The target is trigger factor from the Terrabacteria group, possibly a single domain of it, and the binder is an 89-residue minibinder.

Target sequence: MSTVAEKIQAFLNDLAIDVIEERVVEYVIREVQNGRKLSEALHDPYVKNRLSDEKLARVLENPEVSAALEAQIAQSFKKREFGFTE

Starting binder: NSRKLTKEEKKILESLGEIFFEEYQIAKKIAEDLENELIEIAEAGDDSPETEARALFLMAAYVIARANWRDSLLAAYYAKNPQELLKNQ

The predicted pose of the binder on its target:
Amino acid sequence: MSTVAEKIQAFLNDLAIDVIEERVVEYVIREVQNGRKLSEALHDPYVKNRLSDEKLARVLENPEVSAALEAQIAQSFKKREFGFTE
Amino acid sequence: NSRKLTKEEKKILESLGEIFFEEYQIAKKIAEDLENELIEIAEAGDDSPETEARALFLMAAYVIARANWRDSLLAAYYAKNPQELLKNQ
């Protein structure tokens, strides 16, 4: 019998990525932060050779990957918002 | 076959990207608030059936909020980078 706290912890842990996916997640985050396009990072042989398509979808659900994409998108809005006269 | 986007089509996609990005920020906040509520319940240590039912409801809401978070962010990304959709076909 598990407590409510144990059920919550198991639920949140189940959404976490295992060790192999963690290393691939770190790689994708670094590549996107360095300005690489998401599609290029996901098709990188390092990523494709280590993750099935199912596990790749879990990488895309990772909050740190989302934060890296957010930063890339936000930079594009800031350039447009400033009205830079080319 | 898809063709190059017109100037007007690019403007529409940029506007949609801004809308989806705003939706992303809302969904992210909702998911973060739901996660924090779950953590607070776990820390309180209450095992009542009422608390368990509330936790299960928040878990379901959290899964939905995370999916909305991810989908809105990806929609914003692809609206700003429409060529990426063509590469993934």

The site is mostly helical. Target I8, F11 and L15 form one hydrophobic patch, met by binder L38, M59 and Y62. Target L69, I73 and F77 form another, met by binder F21, L73 and Y77. Polar target residues, including K37, S39, E40, E61 and E70, offer hydrogen bonds and salt bridges.

All structures and outcomes here come from computer prediction, not from an assay. Each variant changes the template, meaning the best binder so far, and is compared with it.

## Variant 1

Are E35->D, M59->L and A76->I together predicted to help or hurt?

Result: They hurt. The variant cannot be placed reliably on the target. Binder M59 normally lies against target I8 and F11, while the other two positions only graze the surface. A branched leucine may fit that patch less well, but no change is isolated.

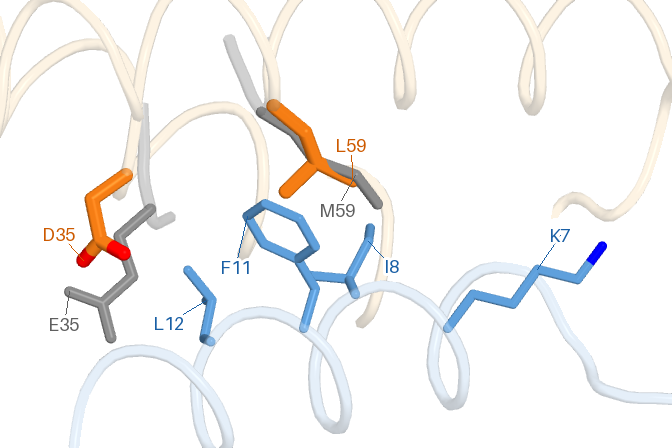
M59->L and E35->D near target I8, F11 and L12, with old side chains gray, new ones orange and target residues blue. In every panel, a dashed line is a polar contact in that particular model; the discussion ignores those that don't recur across predictions.

## Variant 2

Would you expect L5->I, E35->K and K80->L to destabilise the complex?

Result: No, it is likely stabilised. Binder K80 sat near the like charge of target R80. Leucine removes that charge, keeps target F77, adds F82 and makes a backbone hydrogen bond with G83. Binder I5 and L13 now meet target F84, and binder E14 meets target F82, while K35 stays peripheral. Gripping this aromatic tail plausibly explains the gain, though the changes share the credit. All three enter the template.

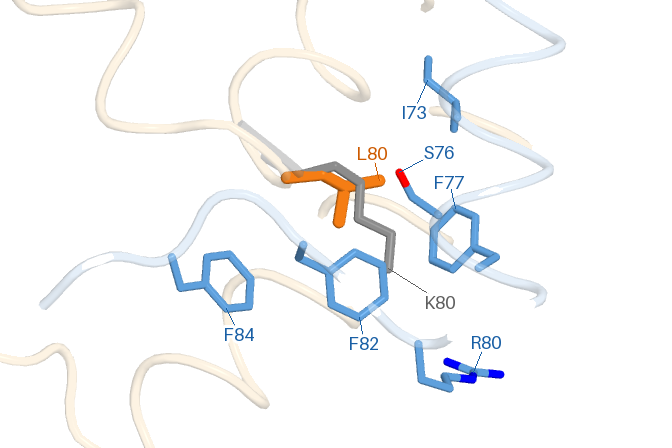
K80->L near target F77, R80, F82 and F84.

## Variant 3

In which direction does R66->I push predicted binding?

Result: Nowhere much. Isoleucine still touches target E61 but gives up the salt bridge to it and a hydrogen bond to the backbone of target L15. Those bonds appear dispensable. The template keeps R66.

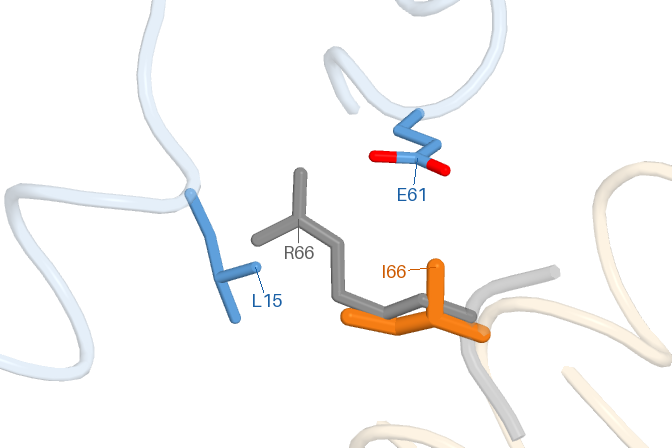
R66->I beside target L15 and E61.

## Variant 4

If R3->K, A79->I and E84->K were made, would binding suffer?

Result: Yes, it is predicted to suffer. Binder E84 hydrogen-bonds to the side chain and backbone of target S39. Lysine loses both bonds and brings positive charge beside target K37, and the salt bridge from binder K87 to target E40 disappears. Positions 3 and 79 contribute little contact, so E84->K is the main suspect.

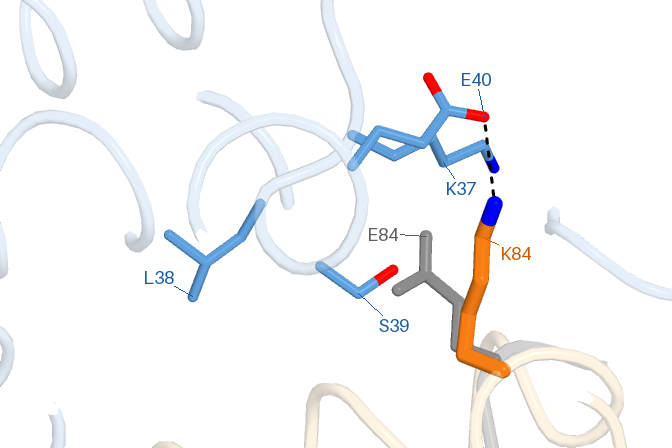
E84->K near target K37, S39 and E40.

## Variant 5

By your best estimate, does E14->P strengthen, weaken or preserve binding?

Result: It weakens binding, by this estimate. Proline loses the salt bridge to target R80 and the contact with target F82, and binder K10 and L13 let go of target F84. Proline also lacks a backbone NH, which may disturb the binder's first helix.

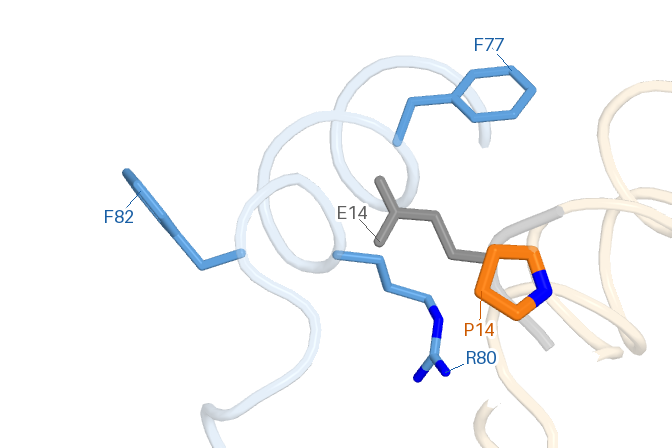
E14->P near target F77, R80 and F82.

## Variant 6

Does K35->E help or hurt in the prediction?

Result: Neither. Both side chains only brush target L12, so charge seems unimportant here. Because this reverses one change from variant 2, that gain probably came from position 5, position 80 or both. K35 stays.

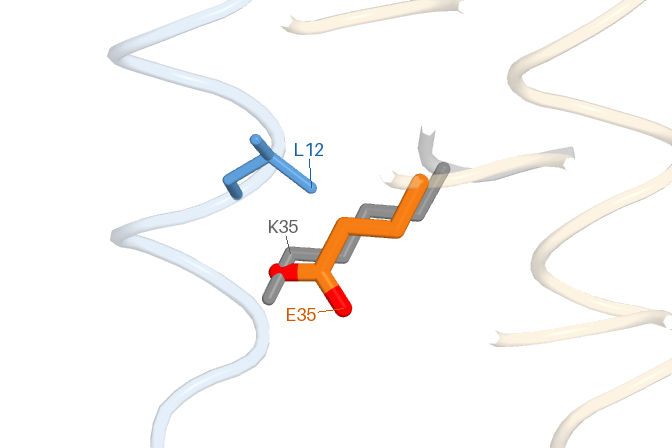
K35->E beside target L12.

## Variant 7

Would you expect E84->Y to destabilise the complex?

Result: Yes, it is likely destabilised severely. No dependable binding arrangement emerges. A bulky neutral ring probably cannot reproduce the glutamate's hydrogen bonds to target S39, or complement the positive charge of target K37.

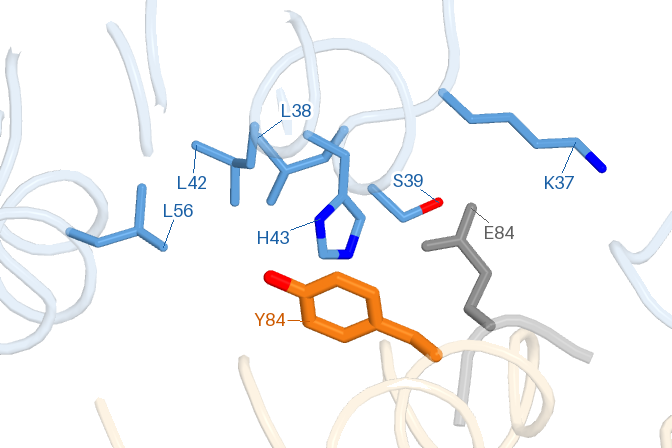
E84->Y with target K37, L38, S39 and H43.

## Variant 8

Which way do R3->N, L38->F and E84->V move predicted binding?

Result: Downward. Binder F38 reaches target F11 and L12 as well as I8, but binder A55 and Y62 each lose a contact in that patch, suggesting crowding. Valine touches target S39 without hydrogen-bonding to it. Either change could be responsible, while position 3 stays off the interface.

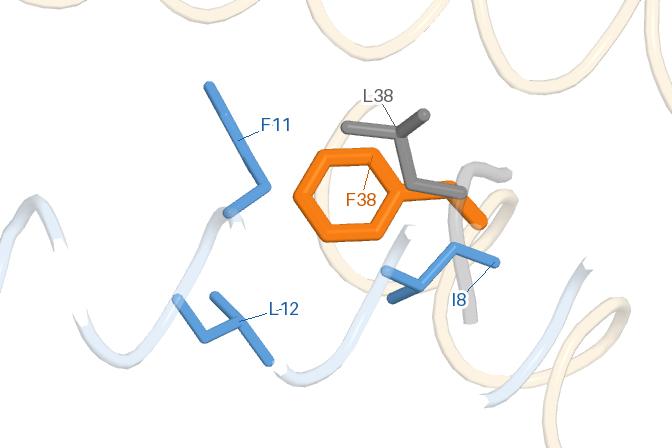
L38->F among target I8, F11 and L12.

## Variant 9

Would binding suffer with I5->L, G17->L and Q83->E?

Result: Yes, the prediction is that it would. Binder L5 still meets target F84, E83 gains a salt bridge to target K37, and L17 reaches target I73, F77 and F82. However, binder Y77 loses target I73 and binder L80 loses target F77. The leucine at 17 may displace its neighbours, so new contacts need not be a net gain.

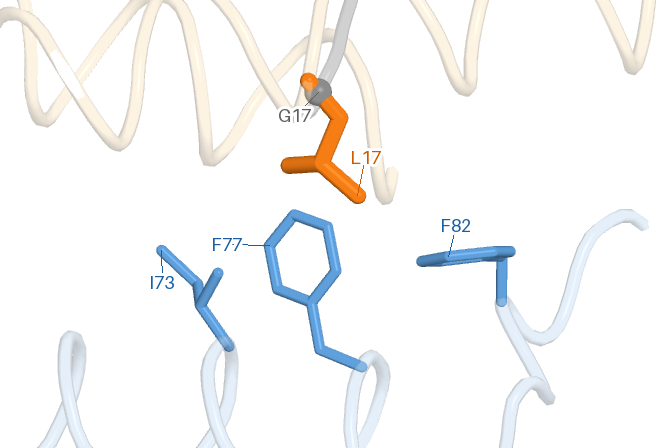
G17->L against target I73, F77 and F82.

## Variant 10

Would you estimate that E18->K, F21->W and L80->M strengthen, weaken or preserve binding?

Result: They weaken it, by this estimate. Binder K18 and W21 keep the old partners, although the lysine adds positive charge near target R80. Binder M80 shifts toward target S76, giving up F82 and the backbone bond to G83. That is the clearest loss, but it is not isolated here.

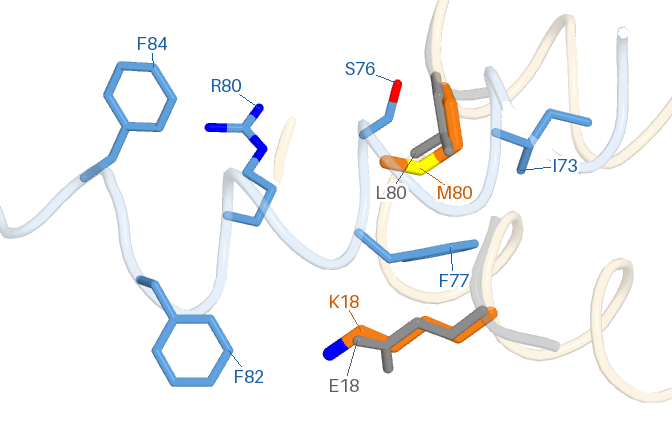
L80->M and E18->K near target S76, F77, R80 and F82.

## Variant 11

Are K4->E, L38->E and A55->I expected to help or hurt?

Result: They hurt badly. The model finds no convincing way to dock the variant. Binder L38 and A55 both rest on target I8, where a charge or extra bulk would plausibly be costly. Binder K4 touches target E86, which a glutamate could repel. Any of the three may contribute.

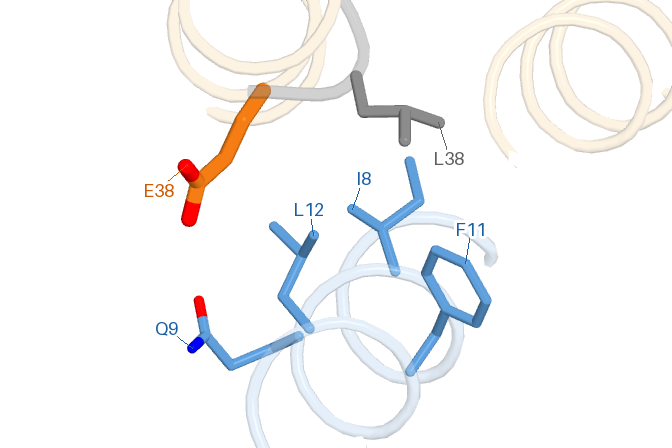
L38->E near target I8, F11 and L12, with the variant laid onto the template's pose.

## Variant 12

Would you expect K35->V, A76->T and Q83->E to make the complex less stable?

Result: Yes, it is likely less stable. Binder V35 and T76 settle against target L12 and I73 respectively, while E83 finds no lasting partner. Meanwhile binder K10 and L13 lose target F84, and binder E14 loses target F82. The looser tail may outweigh the new packing, though its cause is unclear.

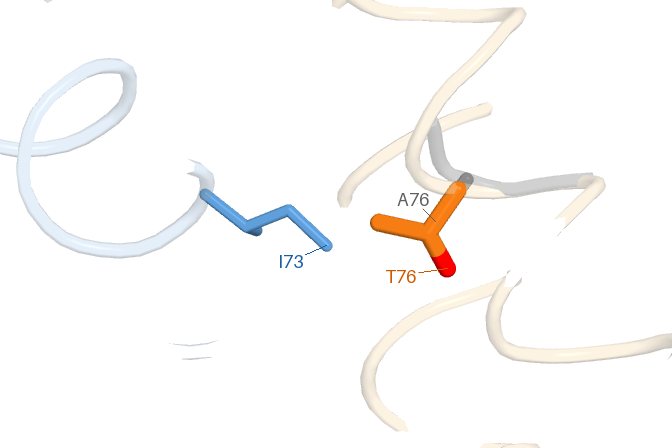
A76->T beside target I73.

## Variant 13

In which direction does Y77->F push computed binding?

Result: Downward. Removing the hydroxyl removes a hydrogen bond to the backbone of target L38. The ring keeps target L69 but loses L38 and I73, which suggests that the bond holds it in position.

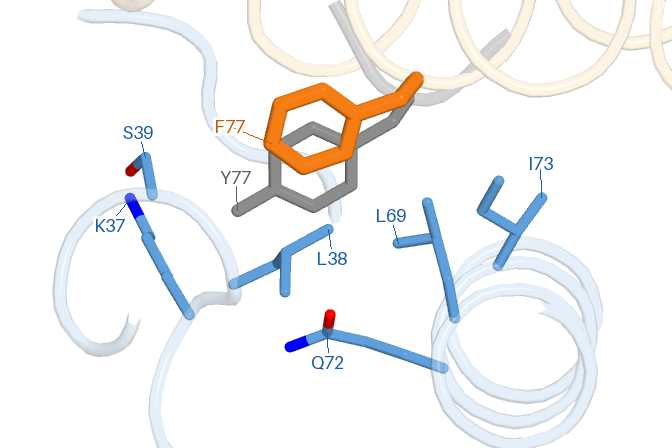
Y77->F near target L38, S39, L69 and I73.

## Variant 14

If R3->W, E18->M and A42->S were made, would binding suffer?

Result: Yes, it is predicted to. Binder W3 has no stable partner, M18 still touches target F77, and S42 keeps target A5 and I8 while adding a hydrogen bond to Q9. These contacts do not explain the decline.

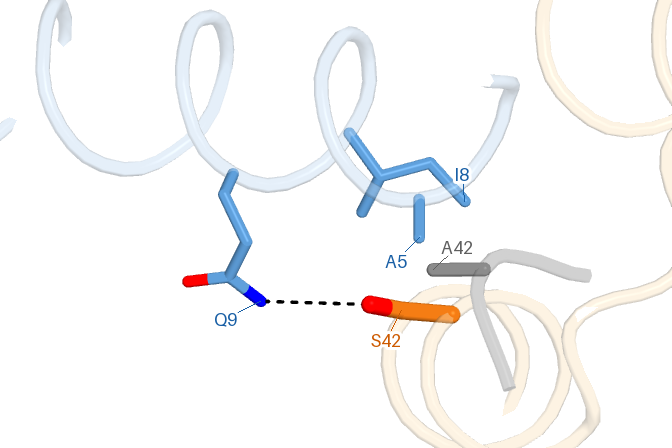
A42->S near target A5, I8 and Q9.

## Variant 15

What is your best estimate for E14->D: stronger, weaker or unchanged binding?

Result: Weaker, by this estimate. Aspartate keeps the salt bridge to target R80 but, one carbon shorter, misses target F82. Binder L80 also loses target F82 and G83, and binder L13 loses target F84. Charge alone seems insufficient: like proline, aspartate fails to support the tail.

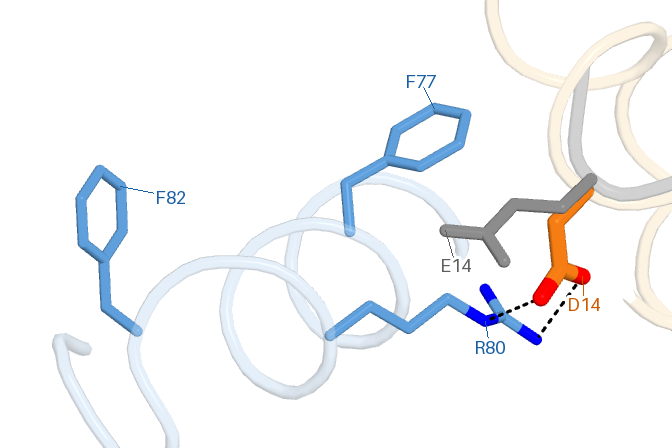
D14 replacing E14 near target F77, R80 and F82.

## Variant 16

Is L80->M on its own predicted to help or hurt?

Result: It hurts. As in variant 10, methionine contacts target S76 and F77 but loses F82 and the G83 backbone bond. Binder K10, L13 and P82 also release target F84, and a new hydrogen bond from binder N81 to target K37 does not compensate. Leucine's branched shape appears to matter, beyond its hydrophobicity.

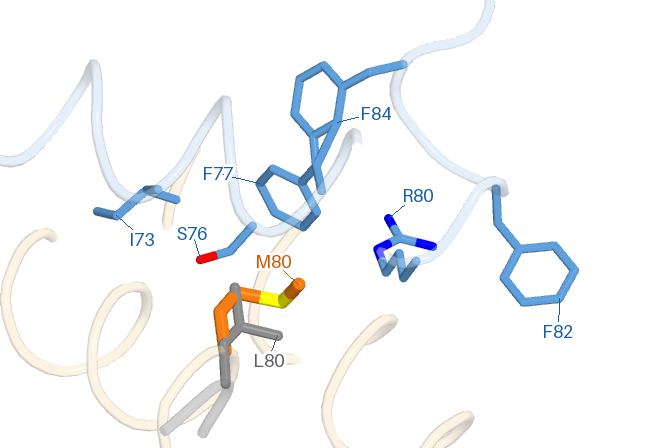
L80->M near target S76, F77, F82 and F84.

## Variant 17

Would you expect I39->V, A79->W and E84->Y to destabilise the complex?

Result: Yes, it is likely destabilised greatly. The binding mode becomes uncertain. E84->Y did this alone in variant 7, so little can be learned about the other two changes, both at positions that only skim the target.

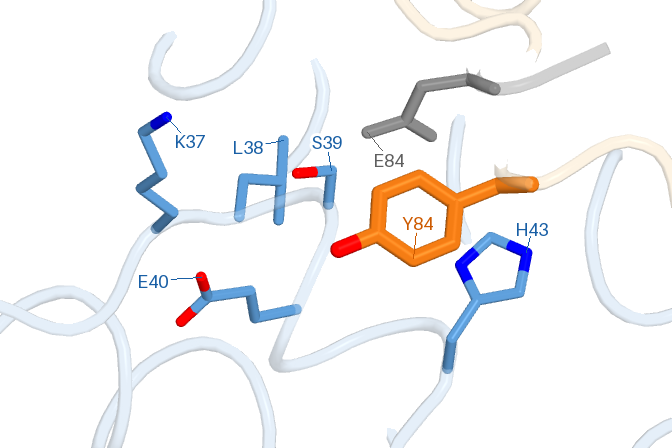
E84->Y near target K37, S39, E40 and H43.

## Variant 18

Which way does N88->Y move predicted binding?

Result: Sharply upward. Binder N88 only grazed target H43, whereas tyrosine lies across target S39, E40 and H43. Binder Y77 gains hydrogen bonds to the side chain and backbone of target S39, though it leaves target I73, and binder E84 gives up its bond to that backbone. The broad ring probably covers surface that asparagine could not reach. Y88 joins the template.

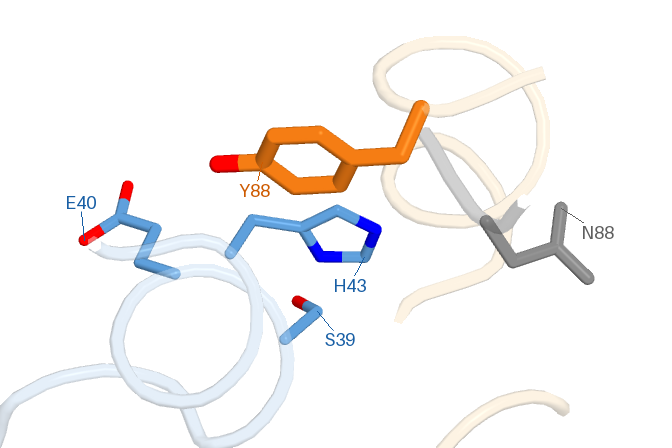
N88->Y at target S39, E40 and H43, with the old binder laid onto the new pose.

## Variant 19

With E14->K, E18->V and L80->M, would binding suffer?

Result: Yes, it is predicted to suffer heavily. In this template, binder E14 and E18 both form salt bridges with target R80. Both are lost, and K14 puts a like charge there. Binder M80 again loses target F82 and G83, and binder I5, K10 and L13 release target F84. The losses probably compound, and the template stands.

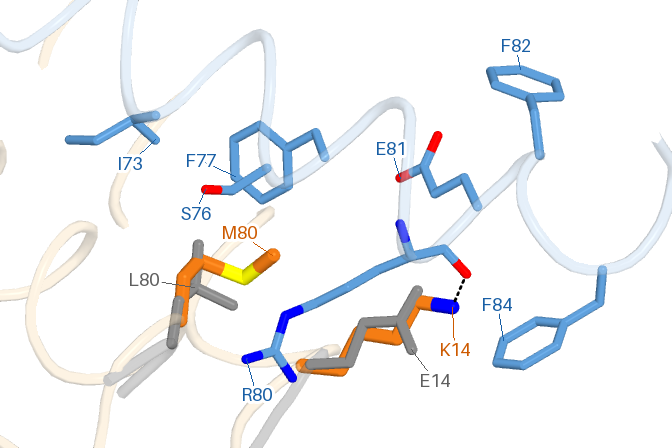
L80->M and E14->K near target F77, R80, F82 and F84.

## The best design

Variant 18 is the best overall. It carries L5->I, E35->K, K80->L and N88->Y, and is confidently modelled, with far better predicted binding than the starting binder.

Final binder: NSRKITKEEKKILESLGEIFFEEYQIAKKIAEDLKNELIEIAEAGDDSPETEARALFLMAAYVIARANWRDSLLAAYYALNPQELLKYQ

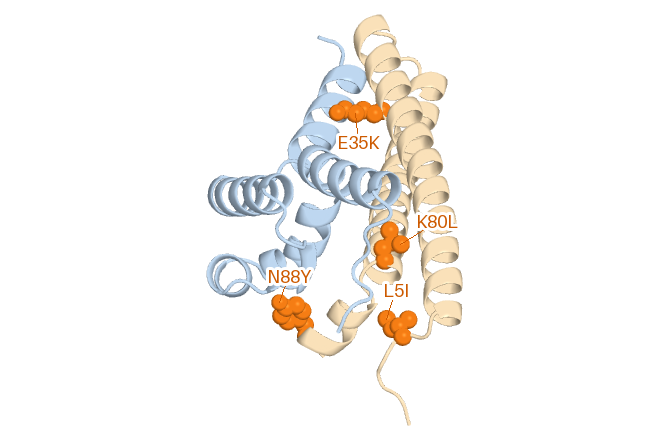
The final complex, with the target pale blue, the binder pale orange and side chains that differ from the start as orange spheres.

## What this target wants

Around target K37, S39, E40 and H43, the predictions favor tyrosine at binder 88 for broad packing, tyrosine at 77 for its hydrogen-bonding hydroxyl, and glutamate at 84. Every variant replacing that glutamate fares worse.

At target F77, R80, F82 and F84, they favor leucine at binder 80 and a full-length glutamate at 14, supported by I5, L13 and E18. Avoid methionine at 80, proline or aspartate at 14, and positive charge facing target R80.

At target I8 and F11, they favor keeping the hydrophobic binder residues L38, A55, M59 and Y62. Binder F21 covers target I73 and F77, while binder Y24 and K28 pair with target E70. Evidence for these positions comes only from combined changes or the modelled contacts. Binder 35 tolerates either charge and 66 tolerates isoleucine, but extra bulk at 17 or 38 calls for caution, since it may cost neighbouring residues their contacts.